# Designing a minibinder against a Tol-Pal system-associated acyl-CoA thioesterase

The surface covered here is a helix and the neighboring strand edge of a Tol-Pal system-associated acyl-CoA thioesterase from unclassified Nitrosomonadales. A 73-residue minibinder lays its first helix across this patch and pairs its first strand with the exposed edge. Every structure and every effect on binding described here is computed, not measured.

Target sequence: MVALVHHWPIRIYYEDTDSGGVVYHSNYLKFMERARTEWLRDFEIDQKALKDNLNLMFVVHEIDIKFTRPAVFNDEIEVQTKLDKLGSVKIELEQKIFRSSELLIESRVVVASVNSISMKPMRIPNEIKLLMENK

Starting binder: GDDGDDVDELVVKLLKRESKRNPRLADLLRSDDDLYMRIFTYNNTVVVIVRNSGGDVVVLKAKVQPSLFFFRR

Predicted starting complex, target first:
């Protein structure tokens, strides 16, 4: 069975950490953003083409994060992304970060579809919604 | 997530800068308690609320700068 959860591995390098080898809290946002990009790519959704051809871009509207345990230098962590709710303009995601079986970060992310020129809300094209719903 | 109006990028910059110069934020980020962060936008302002389970709270704000968007191809 194909799982609904997308998995994206990241190796922690010193550039991600403070002097003690502990990942800066802000860098988890970068890891989460990379994972969302790859999650969309798995649906064959080309964000550059959406922007260039449809003037459509996805922007973060809201994030709630709980930081439970830090990642450290040389950890291999995994960002897991799951679609919770697909609306006409907004996409609600659950993003969690694990080190093996240990939960480090738990989050809810709301992404909105906007017109890249006006920055006003724009409906997600049905074609895109079907890709996400059909996997 | 690929331009200067990206909330993720703006928040990353804001947290990085403030953690270096804001002792309350630095202390909060080093707490042993679970840490919570809420990020949202309102009136072209990104708001970041950082809170621990002990009730300590720091609020950070930054303006979204859409003008850079008009100069990209």
């Amino acid at each position: 069975m194909v799982a609904l959860v997308h998995h994206w591995p990241i190796r922690i390098y010193y550039e991600d950490t403070d002097s003690g080898g502990v990942v800066y809290h802000s860098n988890y946002l970068k890891f989460m953003e990379r994972a969302r990009t790859e999650w969309l790519r798995d649906f064959e959704i080309d964000q550059k083409a959406l922007k260039d051809n449809l003037n459509l871009m996805f922007v973060v509207h809201e994030i709630d994060i709980k930081f439970t345990r830090p990642a450290v230098f040389n950890d291999e962590i995994e960002v897991q992304t799951k679609l919770d709710k697909l609306g006409s303009v907004k996409i609600e995601l659950e993003q969690k970060i694990f080190r093996s079986s240990e939960l480090l970060i738990e989050s809810r992310v709301v992404v909105a579809s906007v017109n890249s020129i006006s920055m006003k809300p724009m409906r997600i094209p049905n074609e895109i919604k079907l890709l996400m719903e059909n996997k | 997530g690929d331009d200067g109006d990206d909330v993720d990028e703006l928040v990353v910059k804001l947290l990085k800068r403030e953690s270096k110069r804001n002792p309350r934020l630095a202390d909060l980020l080093r707490s042993d308690d679970d840490l919570y962060m809420r990020i949202f936008t309102y009136n072209n302002t990104v708001v970041v609320i950082v809170r621990n389970s002990g009730g300590d709270v720091v609020v950070l704000k930054a303006k979204v700068q859409p003008s850079l968007f008009f100069f990209r191809r």

Each variant is built on the best design so far, called the baseline, and compared with it. Target residues are marked as such, and all others belong to the binder.

## Variant 1

Problem: Val7 rests on target Val60, Leu29 on target His25 and Tyr36 on target Lys66, while Phe69 has no steady partner. What does V7G/L29H/Y36F/F69Y do?

Solution: Predicted affinity decreases. The binder shifts, Tyr69 reaches target Val59, His61 and Val114, and His29 hydrogen-bonds to target His25. Gly7 loses its contact, however, and glycine may also loosen the helix.

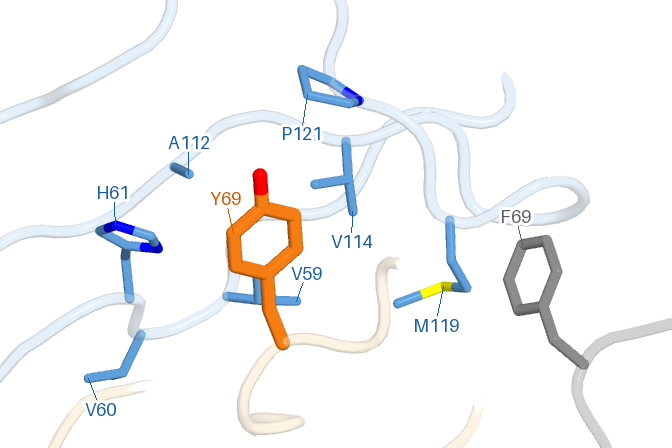
F69Y near target Val59, His61 and Val114, with the old binder overlaid on the new pose; old side chains are gray, new ones orange and target residues blue. Each close-up shows one of several predicted models, with close polar atoms joined by dashes; a bond that most other predictions lack is treated as absent in the text.

## Variant 2

Problem: Leu29 meets target His25, and Phe40 grazes target His61 and Glu62. How does L29A/F40L fare?

Solution: It is expected to hurt. Leu40 settles against target Glu62 and Thr41 gains hydrogen bonds, but Ala29 hardly reaches target His25, a loss that may outweigh them.

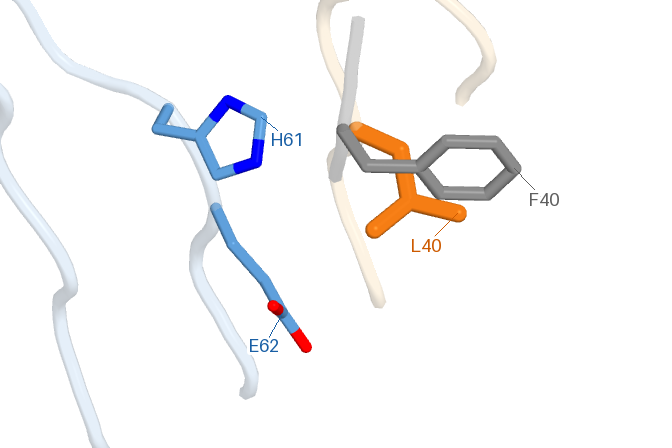
F40L beside target His61 and Glu62.

## Variant 3

Problem: Asp8 forms a salt bridge with target Arg36, Tyr36 touches target Lys66, Ile39 lies against target Leu29 and Ile63, and Phe69 is free. What follows from D8Y/Y36H/I39F/F69M?

Solution: Predicted affinity decreases sharply. Tyr8 and Phe39 both press on target Leu29 and Ile63, possibly crowding them. Tyr8 only hydrogen-bonds to target Arg36, Asp3 loses its salt bridge to target Lys51, and His36 engages target Asp64 as Arg38 lets go of it.

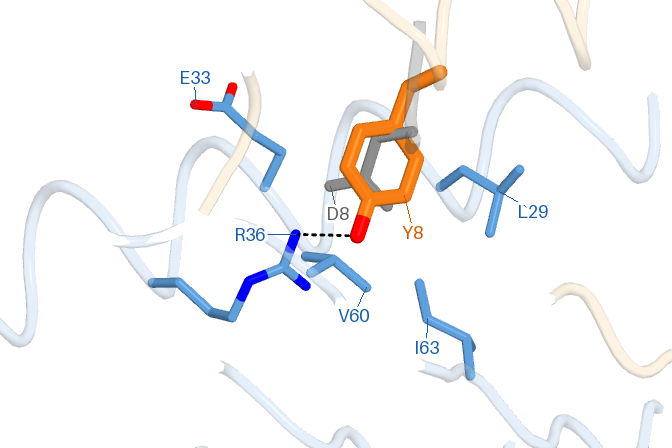
D8Y among target Leu29, Glu33, Arg36 and Ile63.

## Variant 4

Problem: Glu9 has no steady contact, Asp34 forms a salt bridge with target Lys66, Leu35 meets target His25 and Phe67, and Thr41 skims target His61. Does E9Q/D34T/L35V/T41V help or hurt?

Solution: Predicted affinity increases, and this becomes the baseline. Thr34 still touches target Lys66 without the salt bridge, and Val35 preserves leucine's contacts. The contacts explain little, though β-branched residues may steady the pairing strand.

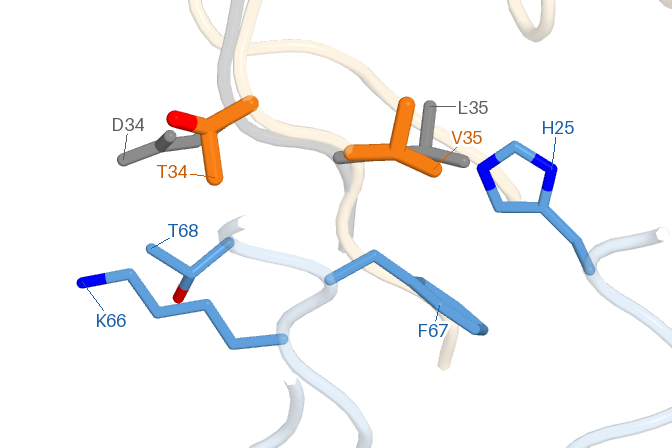
L35V and D34T beside target His25, Lys66 and Phe67.

## Variant 5

Problem: Asp8 pairs with target Arg36, Val12 nestles among target Ser26, Leu29 and Lys30, and Ser67 and Leu68 brush target Met119. What about D8Y/V12M/S67I/L68V?

Solution: These replacements are expected to hurt. The salt bridge disappears, Met12 retains only target Ser26, and Ile67 and Val68 find no partner. The larger helix side chains probably push the binder into its altered pose.

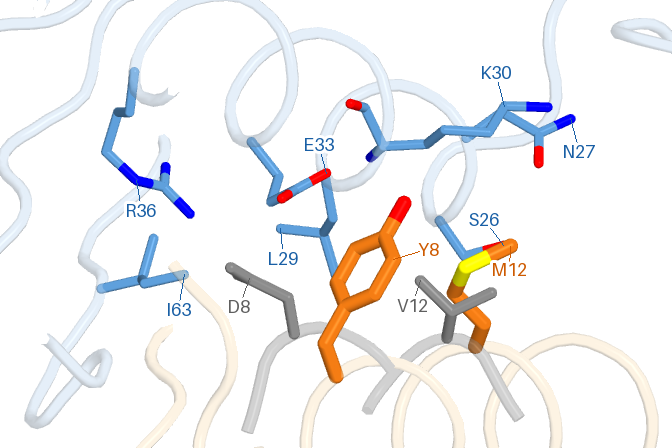
D8Y and V12M near target Ser26, Leu29, Lys30 and Arg36.

## Variant 6

Problem: Lys16 sits near the like-charged target Lys30, Thr34 and Tyr36 touch target Lys66, and Phe69 grazes target Met119. How does K16Y/T34P/Y36F/F69M compare?

Solution: Predicted affinity decreases, even though Tyr16 reaches target Tyr24 and Met69 meets target Met119. Pro34 largely withdraws from target Lys66 and may distort the entry to the strand.

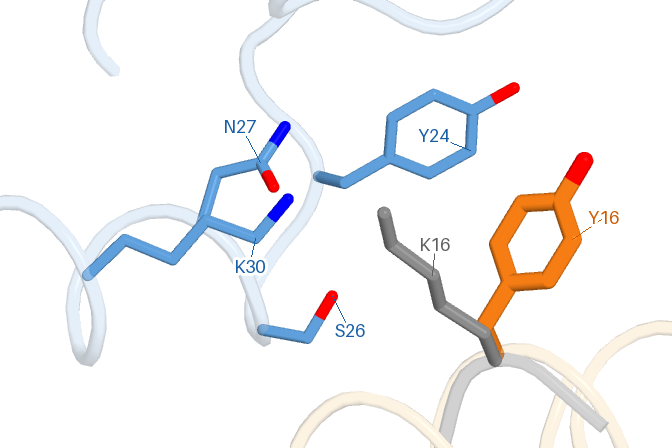
K16Y near target Tyr24 and Lys30.

## Variant 7

Problem: Leu15 leans on target Ser26, and Leu29 on target His25. What is the effect of L15Y/L29E?

Solution: The pair is expected to hurt. Tyr15 adds contact with target His25 and Glu29 stays against it, but the pose changes. The extra bulk, or a charge in place of leucine, may fit poorly.

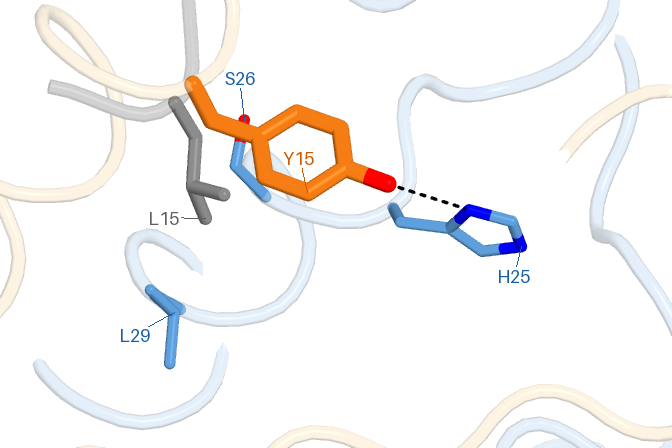
L15Y beside target His25 and Ser26.

## Variant 8

Problem: Leu15 touches target Ser26, while Leu68 just reaches target Met119. What does L15E/L68F do?

Solution: Predicted affinity decreases. Glu15 hydrogen-bonds to target His25 and Ser26, Phe68 has no partner, and the shifted binder loses Val12's contact with target Leu29. The new bonds may not repay the cost of taking glutamate out of water.

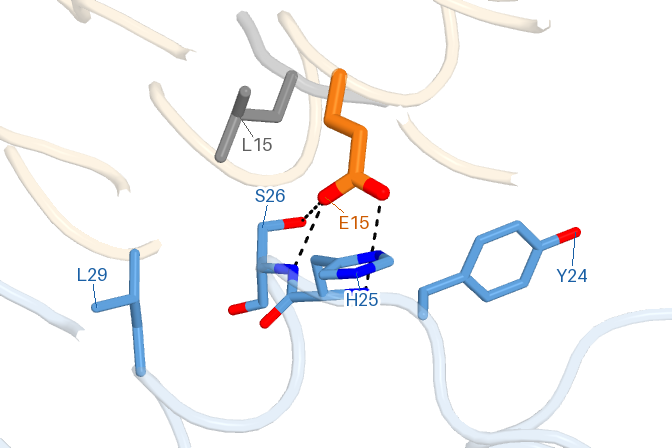
L15E beside target His25 and Ser26.

## Variant 9

Problem: Val11 rests on target Leu29, and Arg73 has no steady partner. How does V11D/R73Y fare?

Solution: It is expected to hurt. Both new residues make only glancing contact, and as the binder moves, Val7, Asp8 and Val12 each lose contact with a partner. Aspartate probably suits the hydrophobic surface of target Leu29 poorly.

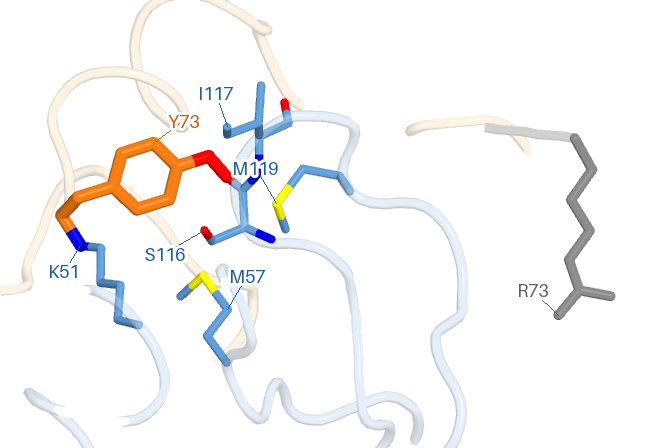
R73Y near target Lys51 and Met119, with the old binder overlaid on the new pose.

## Variant 10

Problem: Leu15 meets target Ser26, Leu29 target His25, and Phe70 target Val59, Val114 and Met119, while Arg38 pairs with target Asp64. What follows from L15F/L29F/R38Y/F70I?

Solution: Predicted affinity decreases. Both new phenylalanines reach target Tyr24, and Tyr38 trades the salt bridge for a hydrogen bond to target Glu62. The pose shifts and Ile70 touches nothing steadily, so lost hydrophobic contact is one plausible cause.

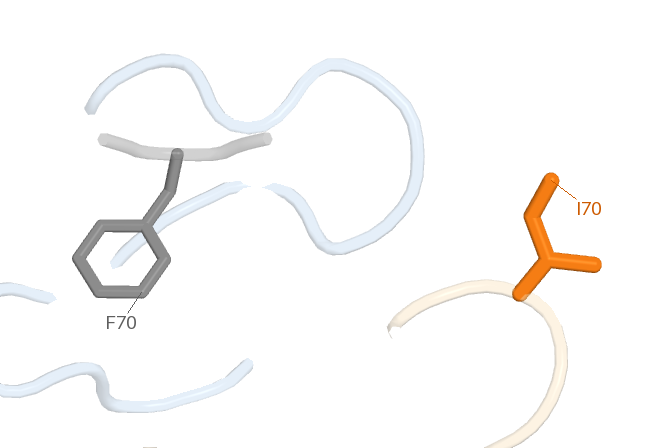
F70I, with the old binder overlaid on the new pose and no target residue close enough to draw.

## Variant 11

Problem: Val12 and Ile39 share target Leu29, Ile39 also meets target Ile63, Pro66 is free, and Phe70 covers target Val59, Val114 and Met119. Does V12H/I39S/P66L/F70M help or hurt?

Solution: It is expected to hurt. His12 keeps valine's partners and Leu66 finds target Met119, but Ser39 retains only its backbone hydrogen bond and Met70 detaches. The binder shifts, likely for want of hydrophobic support.

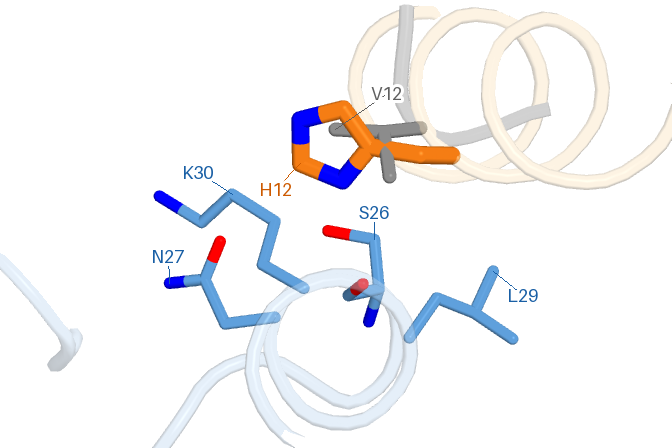
V12H among target Ser26, Leu29 and Lys30.

## Variant 12

Problem: Val12 touches target Ser26, Leu29 and Lys30. Binder Leu29 meets target His25, Tyr36 meets target Lys66, and Phe40 skims target His61 and Glu62. What about V12L/L29I/Y36F/F40L?

Solution: Predicted affinity decreases. Ile29 and Phe36 keep their partners and Leu40 meets target Glu62, but Leu12 holds only target Ser26. Its longer side chain may displace the helix, since Val7 and Asp8 also lose their former partners.

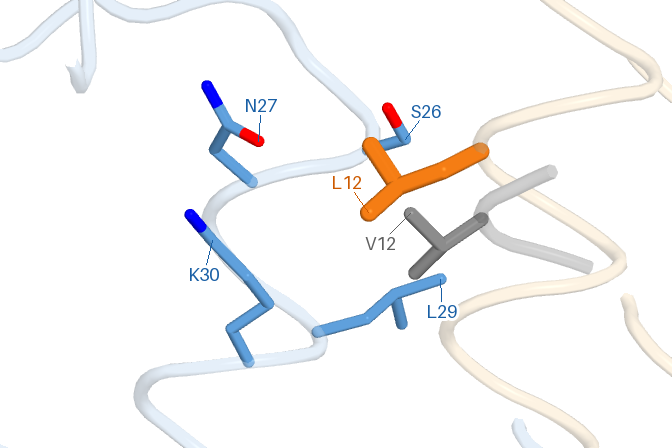
V12L near target Ser26, Leu29 and Lys30.

## Variant 13

Problem: Val7 lies on target Val60, and Arg38 forms a salt bridge with target Asp64. How does V7F/R38Y compare?

Solution: This variant is expected to hurt. Phe7 extends to target Ile63 and Tyr38 hydrogen-bonds to target Glu62, but the salt bridge goes and the pose changes. Either ring may be too bulky.

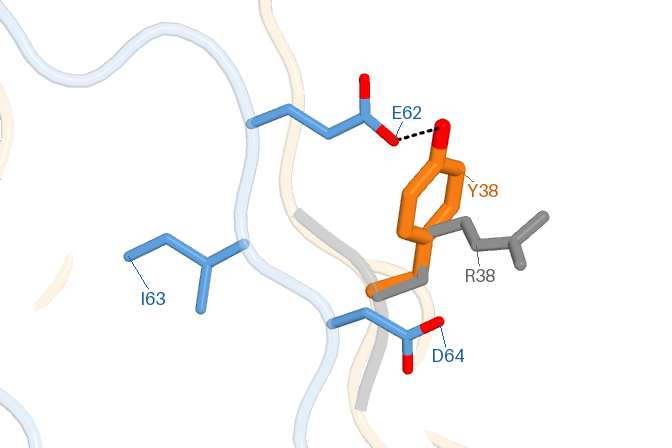
R38Y beside target Glu62 and Asp64.

## Variant 14

Problem: Lys16 is near target Lys30, Leu29 touches target His25, and Pro66 and Phe71 lack steady partners. What does K16A/L29T/P66N/F71Y do?

Solution: Predicted affinity decreases. Ala16 removes a like-charge pairing, Thr29 still meets target His25, and Tyr71 gains target His61. These contacts do not explain the decline.

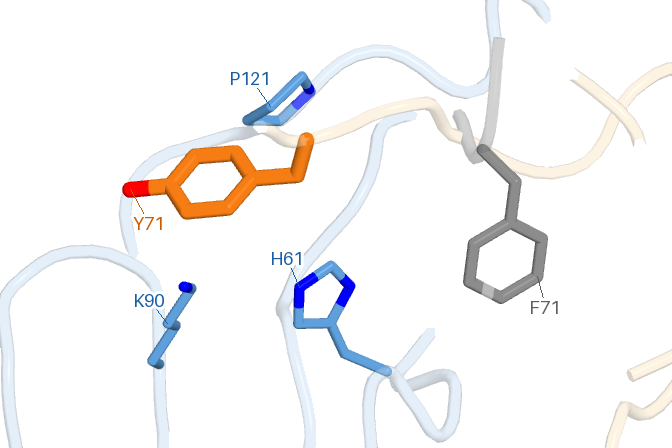
F71Y near target His61 and Pro121, with the old binder overlaid on the new pose.

## Variant 15

Problem: Neither Asp6 nor Ser19 has a steady contact in the baseline. What is the effect of D6T/S19R?

Solution: The pair is expected to help and is carried forward as the baseline. Thr6 hydrogen-bonds to target Glu33, where aspartate would risk repulsion, and Arg19 lies against target Tyr24. Together they probably secure both ends of the helix, though their separate contributions are unknown.

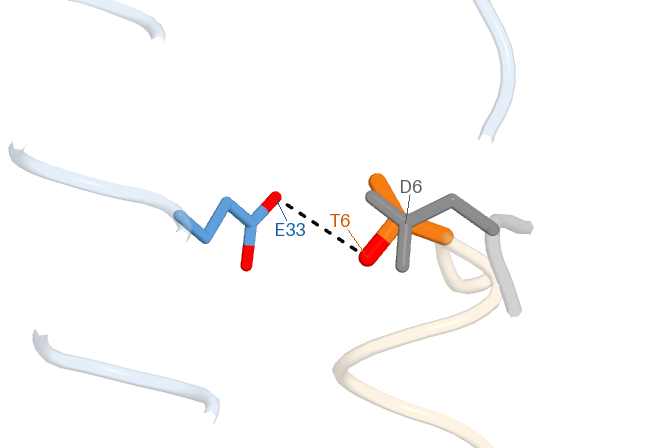
D6T beside target Glu33.

## Variant 16

Problem: Arg19 touches target Tyr24, Arg30 is free, Val41 makes a backbone hydrogen bond with target His61, and Phe69 meets target Val59. How does R19T/R30K/V41A/F69W fare?

Solution: Predicted affinity decreases. Trp69 moves to target Met119, Thr19 falls short of target Tyr24, and Ala41 loses the backbone bond. Either loss could contribute.

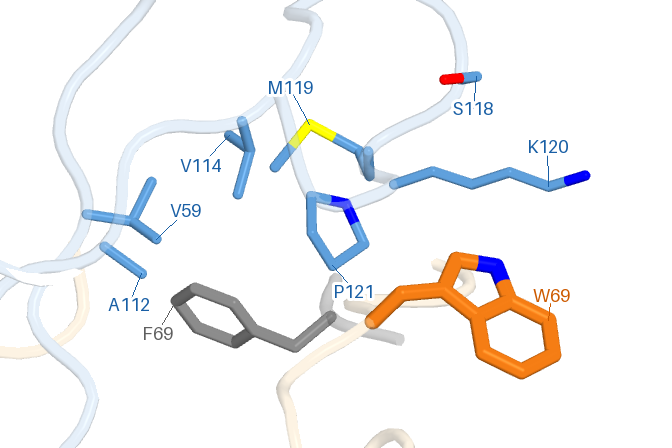
F69W near target Val59, Val114 and Met119.

## Variant 17

Problem: Val12 sits among target Ser26, Leu29 and Lys30, and Arg38 forms salt bridges with target Glu62 and Asp64. What follows from V12I/R38H?

Solution: Predicted affinity is about the same, so the baseline stays. Ile12 keeps valine's partners, perhaps because it shares the β-branched shape. His38 touches both acids and hydrogen-bonds to target Asp64, suggesting that the salt bridges are replaceable.

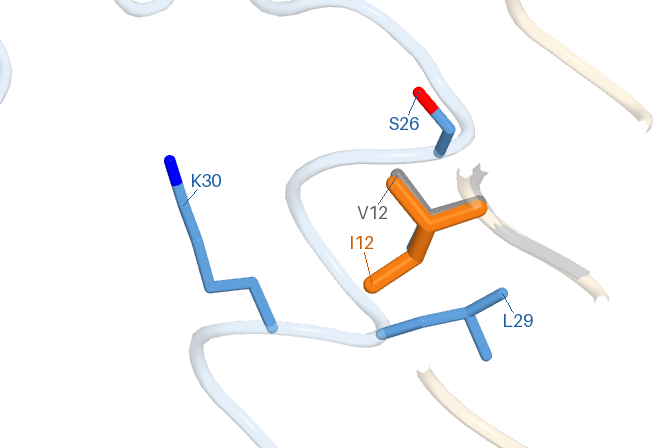
V12I among target Ser26, Leu29 and Lys30.

## Variant 18

Problem: Lys16 lies near target Lys30, and Leu29 against target His25. Does K16R/L29N help or hurt?

Solution: It is expected to hurt. Arg16 preserves the like-charge pairing, while Asn29 touches target Tyr24 and hydrogen-bonds to the backbone of target His25. That may be a poor exchange for leucine's nonpolar contact.

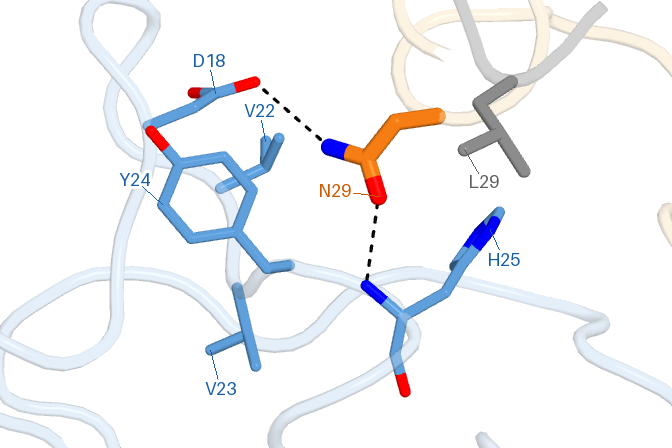
L29N beside target Tyr24 and His25.

## Variant 19

Problem: Asp33 and Arg72 are loop residues without steady target contacts. What does D33A/R72S do?

Solution: Predicted affinity is essentially unchanged, and the baseline is retained. Neither new residue engages the target, which probably explains the indifference.

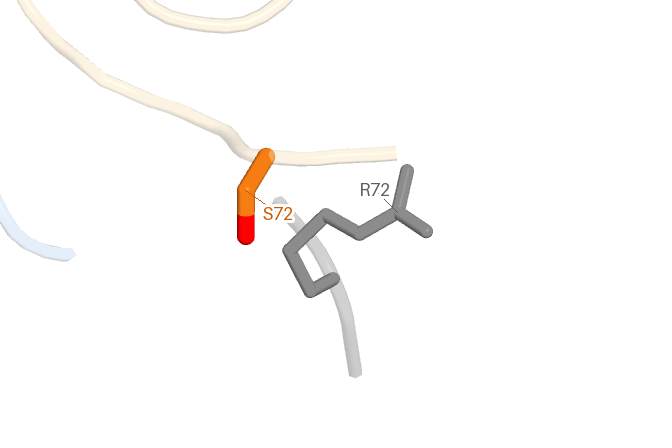
R72S, with the old binder overlaid on the new pose and no target residue close enough to draw.

## What this target wants from a binder

The best design is variant 15, which carries D6T/E9Q/S19R/D34T/L35V/T41V. Its predicted affinity is far above that of the start, and its interface is modelled with confidence.

Final binder: GDDGDTVDQLVVKLLKRERKRNPRLADLLRSDDTVYMRIFVYNNTVVVIVRNSGGDVVVLKAKVQPSLFFFRR

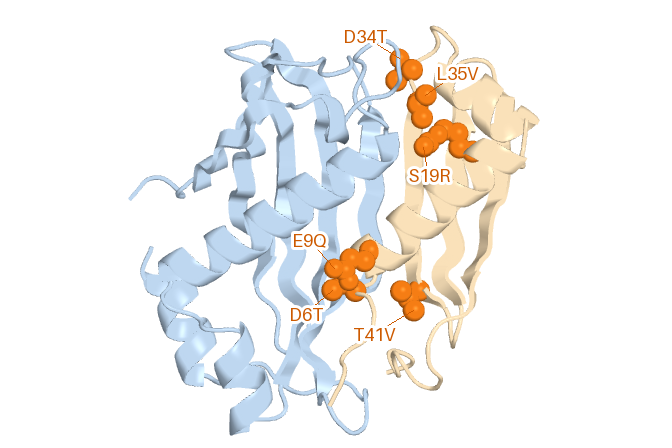
The final complex, with the target pale blue, the binder pale orange and side chains that differ from the start as orange spheres.

Replacements always come in groups here, so preferences at single positions are inferences. The predictions favor compact hydrophobic residues along the binder's first helix: Val7 on target Val60, Val11 and valine or isoleucine at position 12 on target Leu29, and Leu15 on target Ser26. Around them belong polar partners: Thr6 for target Glu33, Asp8 for target Arg36 and Arg19 for target Tyr24. In the second helix, no variant that replaces Leu29, the partner of target His25, matches its baseline.

Along the strand, the predictions favor backbone pairing of Val35, Met37, Ile39 and Val41 with target Phe67, Ile65, Ile63 and His61, respectively. Ile39 also supplies hydrophobic contact with target Leu29, and arginine or histidine at position 38 suits target Glu62 and Asp64. The tail offers hydrophobic side chains to target Val59, Val114 and Met119, although which residue makes contact varies between models.

The changes to avoid are rings at positions 7, 8, 12 and 15, acids at 11 and 15, and replacements that strip away hydrophobic contact. New contacts that arrive with a displaced helix do not raise predicted affinity in these variants.